# Designing a minibinder for an HPt domain-containing protein

The target is an HPt domain-containing protein.

Target sequence: MINFEVLNTYMDNDVDIIFAVFSTYMEDYEDGLERINQLNQDQNWPELFLLSHSLKGILSSFGEESAVSALNNIEEHTRDNIAPDSGDLAIVNKELVTINQQITDYLSNMD

Starting binder sequence: SSPYERELAALAKAIEKIKALIAKNEAEAKKAPTERLLEVVDFLKYLLIRVQQRFREVERMMRENGN

Predicted structure:
């Protein structure tokens, strides 16, 4: 889940910046869970590697640790054209739902 | 002012703040790099591009919708 203490540290506790961060994430990655699952089903390891790498970096900047750890494992497997472990996919599926909910709640409370 | 003008003003403010954060975090990364700090810098640079794109899109919509 997002660590708001870490996020606020890097974003200077600036609500305008965090709004831009979360709005941009939802535009570009709200469907990230669906994209990961589809790429895995298609056995498209190169594209799954790229998406996992991108999400890992972004979520790390949010101070997130659980999904970041699982995405790192998925990245390592797919770099070598090996299927991800089902346990890592399950963690990512659960955590991306939680992260999307955290962002949706944050954006709703700024009204 | 119009909704478009208010959004452009907010986006311009966000752009300047993001640029300042990039400079601050790049200076810190030069002194004491960490993986997370480098990822924060990369994300802020990506964010800047996306917010600038949104600014240009709102400018276009304002021109097309009666200005």
């Amino acid at each position: 889940m997002i660590n708001f203490e870490v996020l606020n540290t890097y974003m200077d506790n600036d609500v305008d910046i965090i709004f831009a961060v979360f709005s941009t994430y939802m535009e570009d990655y709200e469907d990230g869970l669906e994209r990961i699952n589809q790429l895995n089903q298609d056995q498209n390891w190169p594209e799954l590697f790229l998406l996992s790498h991108s999400l890992k970096g972004i979520l790390s900047s949010f101070g997130e640790e659980s999904a970041v750890s699982a995405l790192n494992n998925i990245e390592e497997h797919t770099r070598d054209n090996i299927a991800p472990d089902s346990g890592d996919l399950a963690i990512v599926n659960k955590e991306l739902v939680t992260i999307n909910q955290q962002i949706t709640d944050y954006l709703s409370n700024m009204d | 002012s119009s909704p478009y003008e208010r959004e452009l003003a907010a986006l311009a403010k966000a752009i300047e703040k993001i640029k300042a954060l990039i400079a601050k975090n790049e200076a810190e990364a030069k002194k004491a790099p960490t993986e997370r700090l480098l990822e924060v810098v990369d994300f802020l640079k990506y964010l800047l591009i996306r917010v600038q794109q949104r600014f240009r899109e709102v400018e276009r919509m304002m021109r097309e919708n009666g200005n």

Every structure and outcome here is a computational prediction, and none comes from an assay.

## Around the target's Tyr10 and Asp12

What happens when the binder's Lys13 goes to Arg, Ile18 to Lys and Arg36 to Lys? On helix 1, Lys13 forms a salt bridge with target Asp16, and Ile18 rests against target Ile17. On helix 2, Arg36 lies against the target's Val6 and Tyr10 and hydrogen-bonds to its Ser60 backbone. The design ranks far lower than the start, which remains the incumbent, or best so far. No reliable pose emerges, so the loss cannot be traced to one substitution.

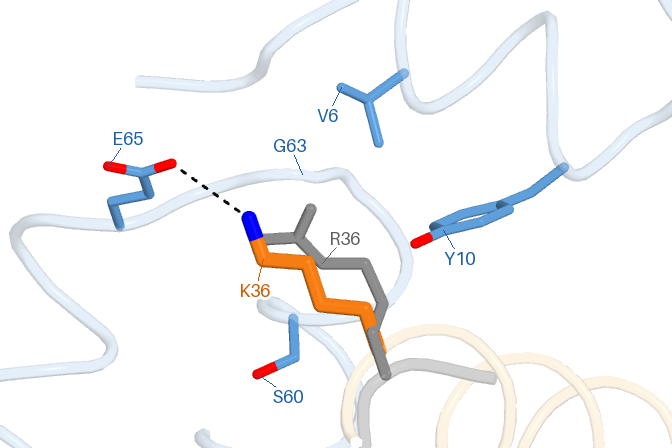
Arg36 to Lys near target Val6, Tyr10 and Ser60, with the old side chain gray, the new one orange and target residues blue. These views use one predicted model apiece and draw its polar contacts as dashes; the discussion ignores those that don't recur across predictions.

How about Lys24 to Ala, Arg36 to Asp and Tyr46 to Trp? Besides Arg36's contacts, this involves Lys24's salt bridge to target Asp12, and Tyr46, which touches target Thr24 and hydrogen-bonds to Asp28. Together they are predicted to impair binding severely. The pose is again uncertain, though removing positive charge may be costly against so acidic a target.

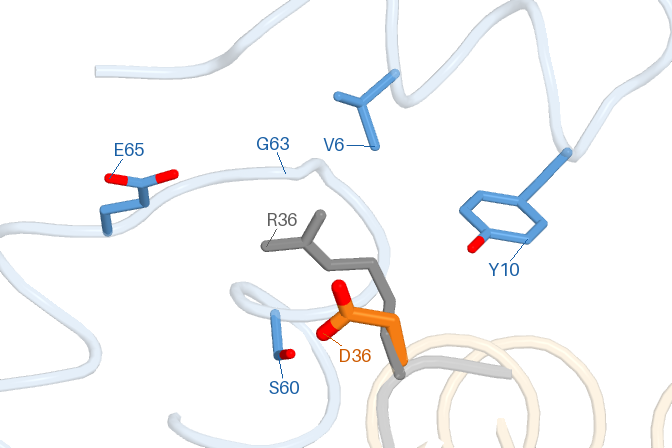
Arg36 to Asp, laid onto the earlier pose, near target Val6, Tyr10 and Ser60.

What does Arg36 to Gln do alongside Glu39 to Leu? Arg36 spans the target's Val6, Tyr10 and Ser60, while Glu39 sits against its Gly57 and hydrogen-bonds to Ser60. This design ranks higher and becomes the incumbent. Gln36 keeps the Ser60 backbone bond and adds a hydrogen bond to Tyr10, while Leu39 only grazes the target. Neutral side chains may be cheaper to bury here, but either substitution could be responsible.

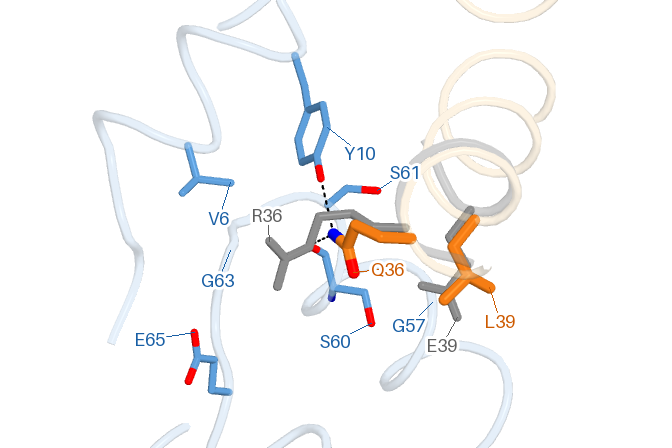
Arg36 to Gln and Glu39 to Leu beside target Tyr10, Gly57 and Ser60.

How does helix 1 take Lys17 to Gly, Leu21 to Asn and Asn25 to Lys? Lys17 pairs with the target's Asp14 and Asp16, Leu21 covers its Met11, Asp12 and Ile17, and Asn25 brushes its Tyr10. The set is predicted to diminish binding. Asn21 bonds to the Tyr10 backbone and Lys25 leans on that residue, but these gains probably cannot repay the lost salt bridges and nonpolar cover.

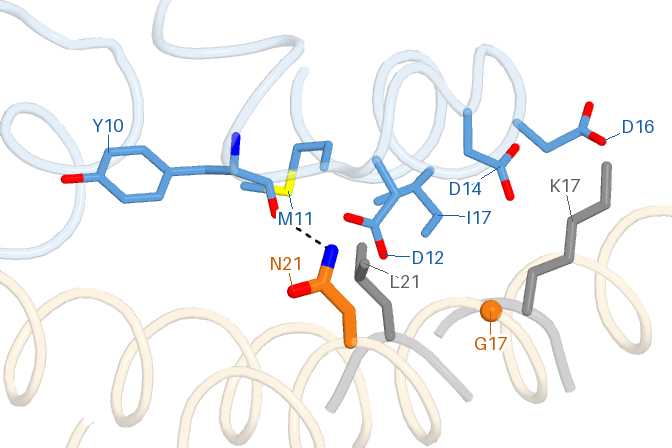
Leu21 to Asn and Lys17 to Gly near target Met11, Asp12, Asp14, Asp16 and Ile17.

## The nonpolar center and its acidic borders

What comes of Leu47 to Phe, on helix 2? The leucine nestles against the target's Ala20, Val21 and Thr24. The design ranks far below the incumbent. Phenylalanine reaches the same residues, but other contacts disappear, including the bridge from Lys13 to target Asp16. The bulkier ring may push the binder out of position.

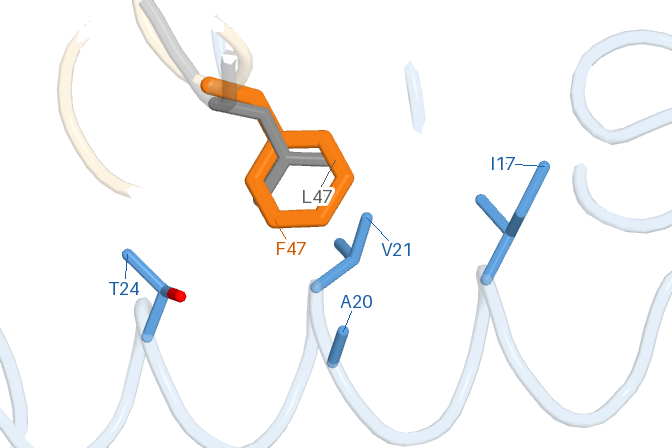
Leu47 to Phe against target Ala20, Val21 and Thr24.

What about Phe43 to Leu with Leu44 to Ala? Phe43 sits among the target's Met11, Val21, Ile58 and Ser61, and Leu44 also meets Met11. Predicted binding is greatly diminished. Leu43 retains only Ser61 and Ala44 makes no lasting contact, suggesting an underfilled center.

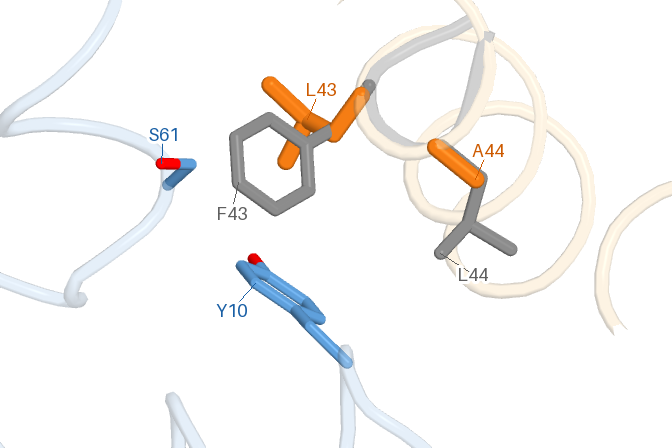
Phe43 to Leu and Leu44 to Ala near target Tyr10 and Ser61, with the old binder laid onto the new pose.

How does Tyr46 to Phe fare? The tyrosine rests on target Thr24, and its hydroxyl can donate the hydrogen bond to target Asp28. This single substitution is predicted to impair binding sharply. The ring now touches target Tyr29 instead, and the bond is gone. The hydroxyl likely anchors this edge of the interface.

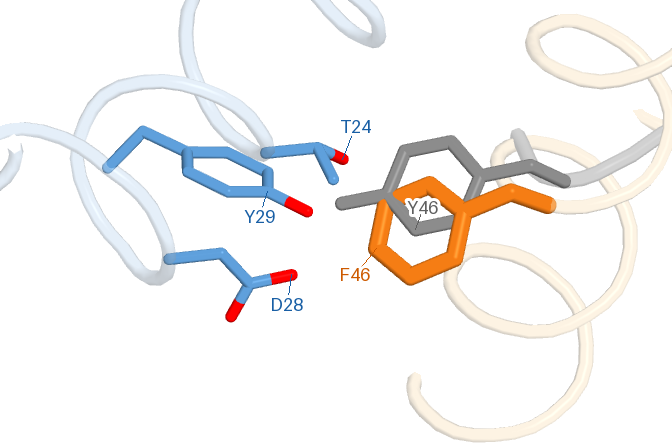
Tyr46 to Phe near target Thr24, Asp28 and Tyr29.

What follows from Lys17 to Ile with Asn25 to Lys? Lys17 bridges the target's Asp14 and Asp16 and lies along its Ile17, while Asn25 hardly reaches its Tyr10. The pair ranks much lower. The new isoleucine keeps only the contact with target Ile17, although Lys25 gains backbone hydrogen bonds and a salt bridge to target Asp12. Losing Lys17's charge is a plausible cause, but both designs lacking it also carry Lys25.

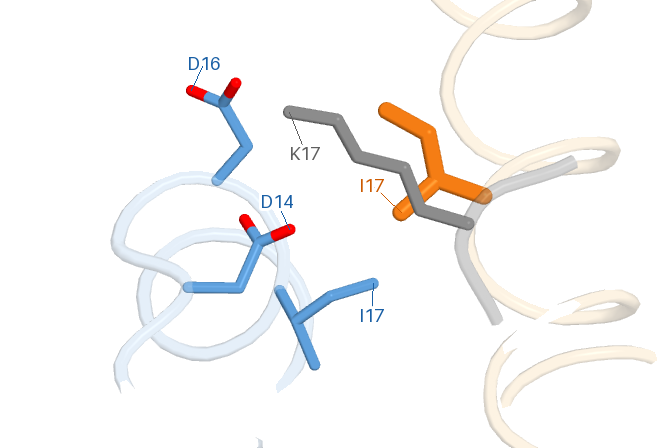
Lys17 to Ile beside target Asp14, Asp16 and Ile17.

And Phe43 to Leu on its own? Leu44 stays this time, so only the ring touching target Met11, Val21, Ile58 and Ser61 changes. The design still ranks far lower. Leucine reaches the target's Val21, Ser61 and Phe62 but misses Met11 and Ile58. This pocket appears to need the breadth of an aromatic ring.

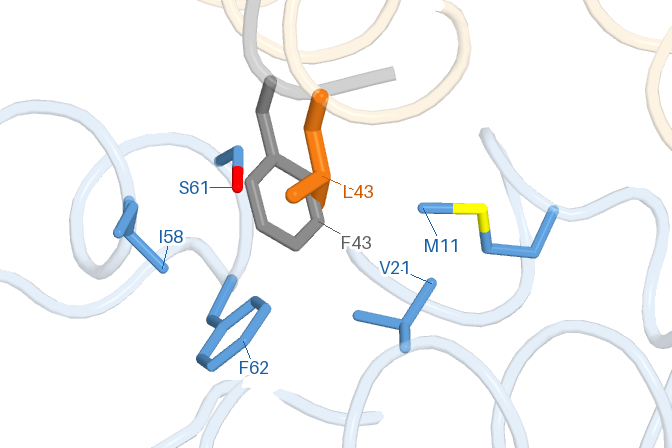
Phe43 to Leu among target Met11, Val21, Ile58, Ser61 and Phe62.

## Along the face of helix 1

What does Ala14 to Val bring? The alanine has no consistent contact with the target. The substitution is predicted to boost binding, and the new incumbent carries it. Val14 lightly touches the target's Asp16 and Ala20, while Lys13 loses its bridge to Asp16. Valine may fill a small gap, though such faint contacts explain little.

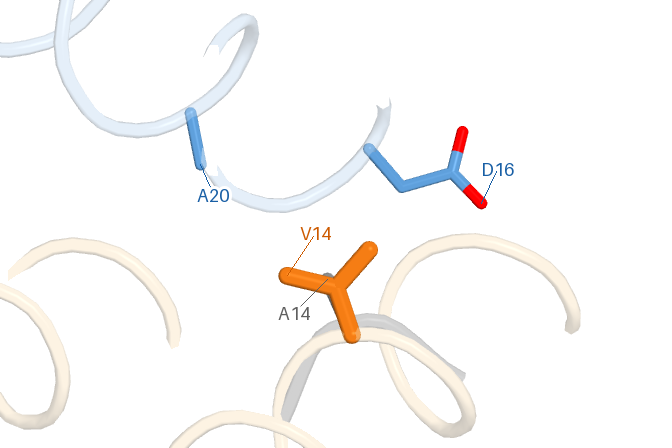
Ala14 to Val near target Asp16 and Ala20.

How about Asn25 to Asp? The asparagine only skims target Tyr10. The ranking is essentially unchanged, so the incumbent stays. Asp25 makes no stable contact, suggesting that the asparagine contributes little.

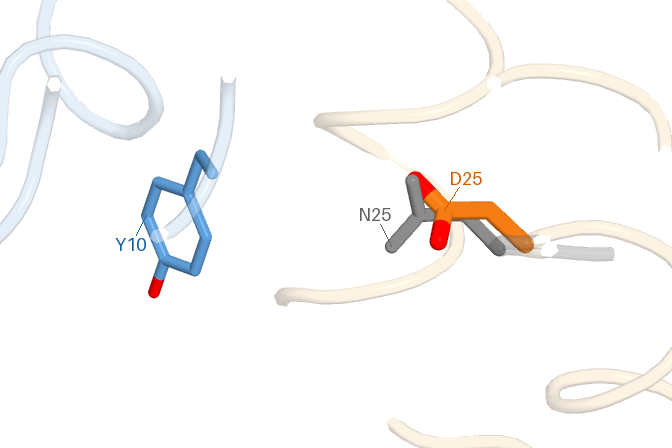
Asn25 to Asp near target Tyr10.

What happens with Leu21 to Val, Asn25 to Gln and Leu44 to Thr? Leu21 lies across the target's Met11, Asp12 and Ile17, Asn25 is just within reach of its Tyr10, and Leu44 meets its Met11. The trio is predicted to improve binding, and all three enter the incumbent. Binder Val21 keeps Met11 and Asp12, Gln25 hydrogen-bonds to the Tyr10 backbone, and Thr44 grazes Met11. Val14 and Ile18 now rest on target Ile17, and Leu39 on target Lys56. The helices may settle more snugly, but no one substitution can claim the gain.

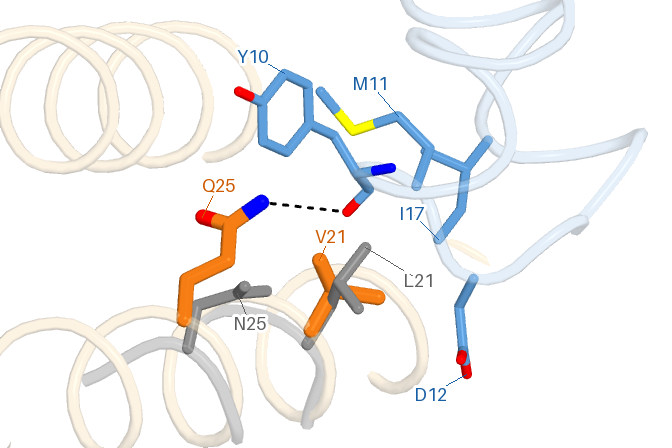
Leu21 to Val and Asn25 to Gln beside target Tyr10, Met11, Asp12 and Ile17.

Where do the binder's Val21 to Leu, Lys31 to Arg and Gln36 to Arg lead? The valine touches target Met11 and Asp12, Lys31 has no regular partner, and Gln36 hydrogen-bonds to target Tyr10. The design ranks about level with the incumbent, which is kept. Leu21 regains target Ile17, Arg31 stays clear of the target, and Arg36 lies against Tyr10. Positions 21 and 36 seem to accept either residue, unless opposing effects cancel.

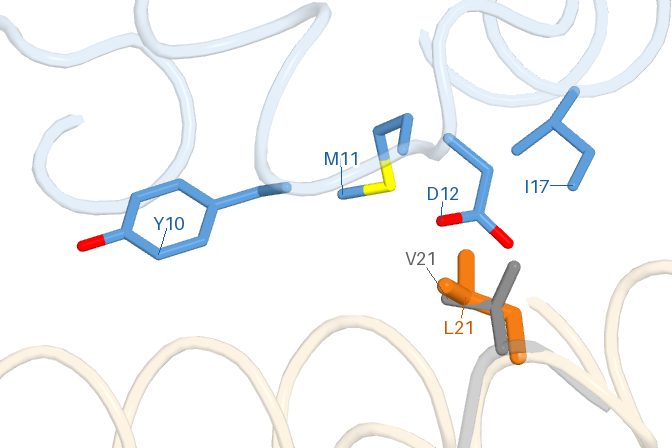
Binder Val21 to Leu near target Met11, Asp12 and Ile17.

## Along the face of helix 2

What about the binder's Val21 to Gly, Gln36 to Tyr and Phe43 to Tyr? These residues respectively touch target Met11 and Asp12, bond to target Tyr10, and fill the central pocket. The combination ranks far lower and yields no trustworthy pose. Glycine can destabilize a helix and a buried hydroxyl is costly, but the cause is unresolved.

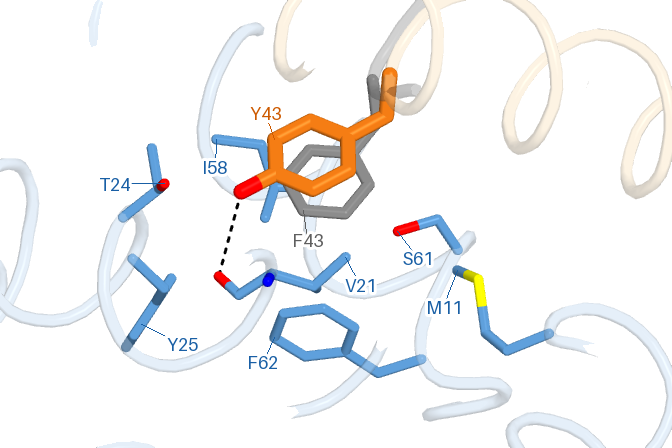
Phe43 to Tyr near target Met11, Val21, Ile58 and Ser61.

How does Leu47 to Ile compare? The leucine contacts the target's Ala20, Val21 and Thr24. Predicted binding holds about steady, and the incumbent keeps leucine. Ile47 gives up Ala20 but retains the other two. Set beside the phenylalanine result, this suggests that size matters more here than branching.

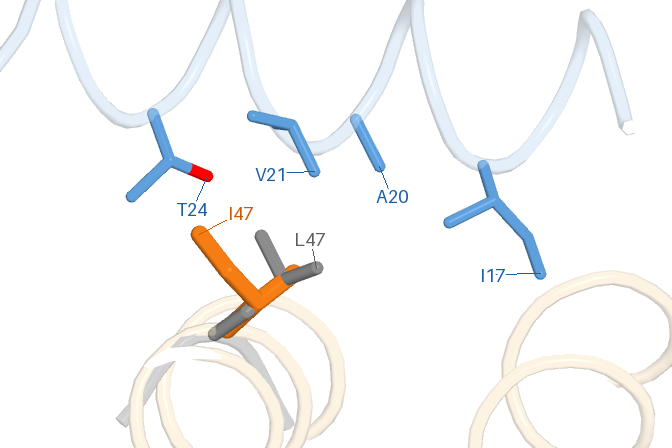
Leu47 to Ile near target Ala20, Val21 and Thr24.

What results from Leu39 to Met, Phe43 to Tyr and Arg50 to Val? Leu39 lies on target Lys56 and Gly57, Phe43 occupies the pocket, and Arg50 touches target Thr24 and forms salt bridges with Glu27 and Asp28. The design is predicted to diminish binding greatly. Met39 preserves leucine's contacts, but Tyr43 keeps only Ile58 and Val50 only Thr24. The poorer pocket fit and missing salt bridges are both plausible causes.

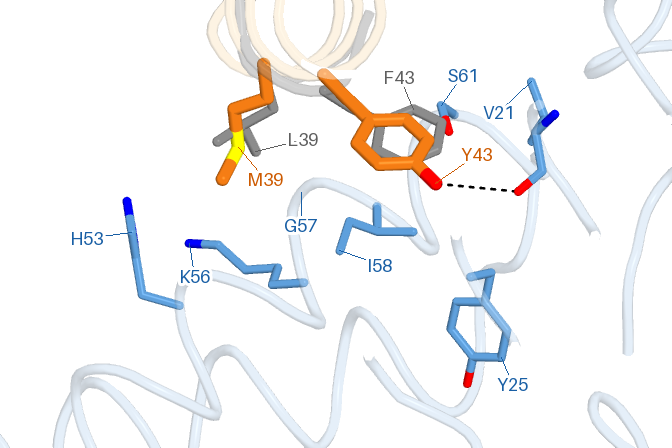
Phe43 to Tyr and Leu39 to Met near target Val21, Lys56, Gly57, Ile58 and Ser61.

How do Gln36 to Met, Tyr46 to Ile and Leu47 to Phe fare together? Gln36 bonds to target Tyr10, Tyr46 touches the target's Thr24 and Tyr29 and bonds to its Asp28, and Leu47 meets its Ala20, Val21 and Thr24. This design falls far lower in the ranking. Met36 shifts to Ser60, Ile46 loses touch with the target, and Phe47 trades Ala20 for Ile58. That fits the earlier single substitutions, where losing the hydroxyl at 46 or adding bulk at 47 each ranked far lower.

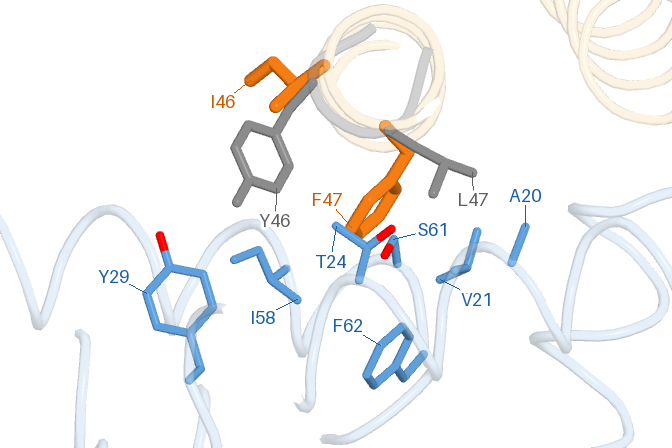
Leu47 to Phe and Tyr46 to Ile near target Val21, Thr24, Tyr29 and Ile58.

What is the effect of Glu35 to Leu, Tyr46 to Lys and Arg50 to Lys? Glu35 forms a salt bridge with target Lys56, Tyr46 bonds to target Asp28, and Arg50 pairs with both Glu27 and Asp28. These substitutions are predicted to impair binding. Neither Leu35 nor Lys46 holds a contact, and Lys50 bridges to Asp28 but not Glu27. Positive charge alone seems unable to replace the tyrosine's ring and hydroxyl or the arginine's broad reach.

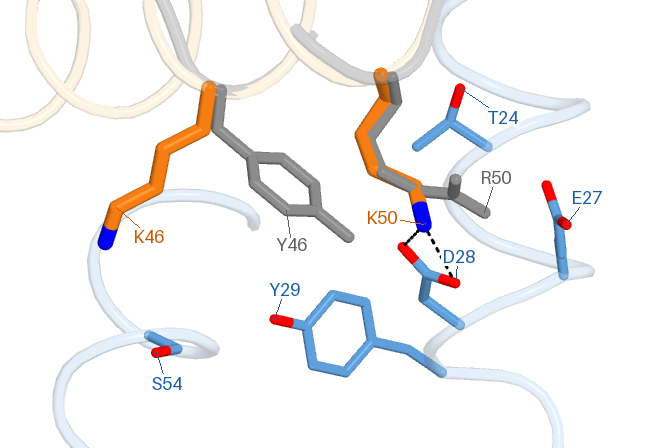
Arg50 to Lys and Tyr46 to Lys near target Thr24, Glu27, Asp28 and Tyr29.

## The whole interface

The best design carries Ala14 to Val, Leu21 to Val, Asn25 to Gln, Arg36 to Gln, Glu39 to Leu and Leu44 to Thr. It ranks far higher than the start, with a confidently predicted interface.

Its sequence: SSPYERELAALAKVIEKIKAVIAKQEAEAKKAPTEQLLLVVDFTKYLLIRVQQRFREVERMMRENGN

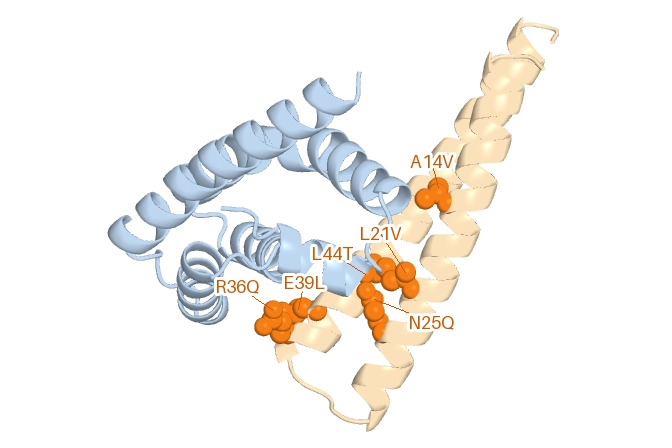
The whole final complex, with the target pale blue, the binder pale orange and the side chains that differ from the start as orange spheres.

The predictions favor a closely fitted nonpolar center: binder Phe43 against target Met11, Val21, Ile58 and Ser61, with leucine or isoleucine at 47. They also favor partners for the target's acidic borders. Tyr46's hydrogen bond to Asp28 has the clearest support. Arg50 facing Glu27 and Asp28, Lys17 facing Asp14 and Asp16, and Lys24 facing Asp12 look worth keeping, though none is changed in isolation.

Around these, the preferred binder has valine at 14, valine or leucine at 21, leucine at 39, and glutamine or arginine at 36 beside target Tyr10. Gln25 and Thr44 are supported only as part of a group. The predictions argue against leucine and probably tyrosine at 43, phenylalanine at 47, replacing Tyr46, and stripping the positive charges that face the target's carboxylates.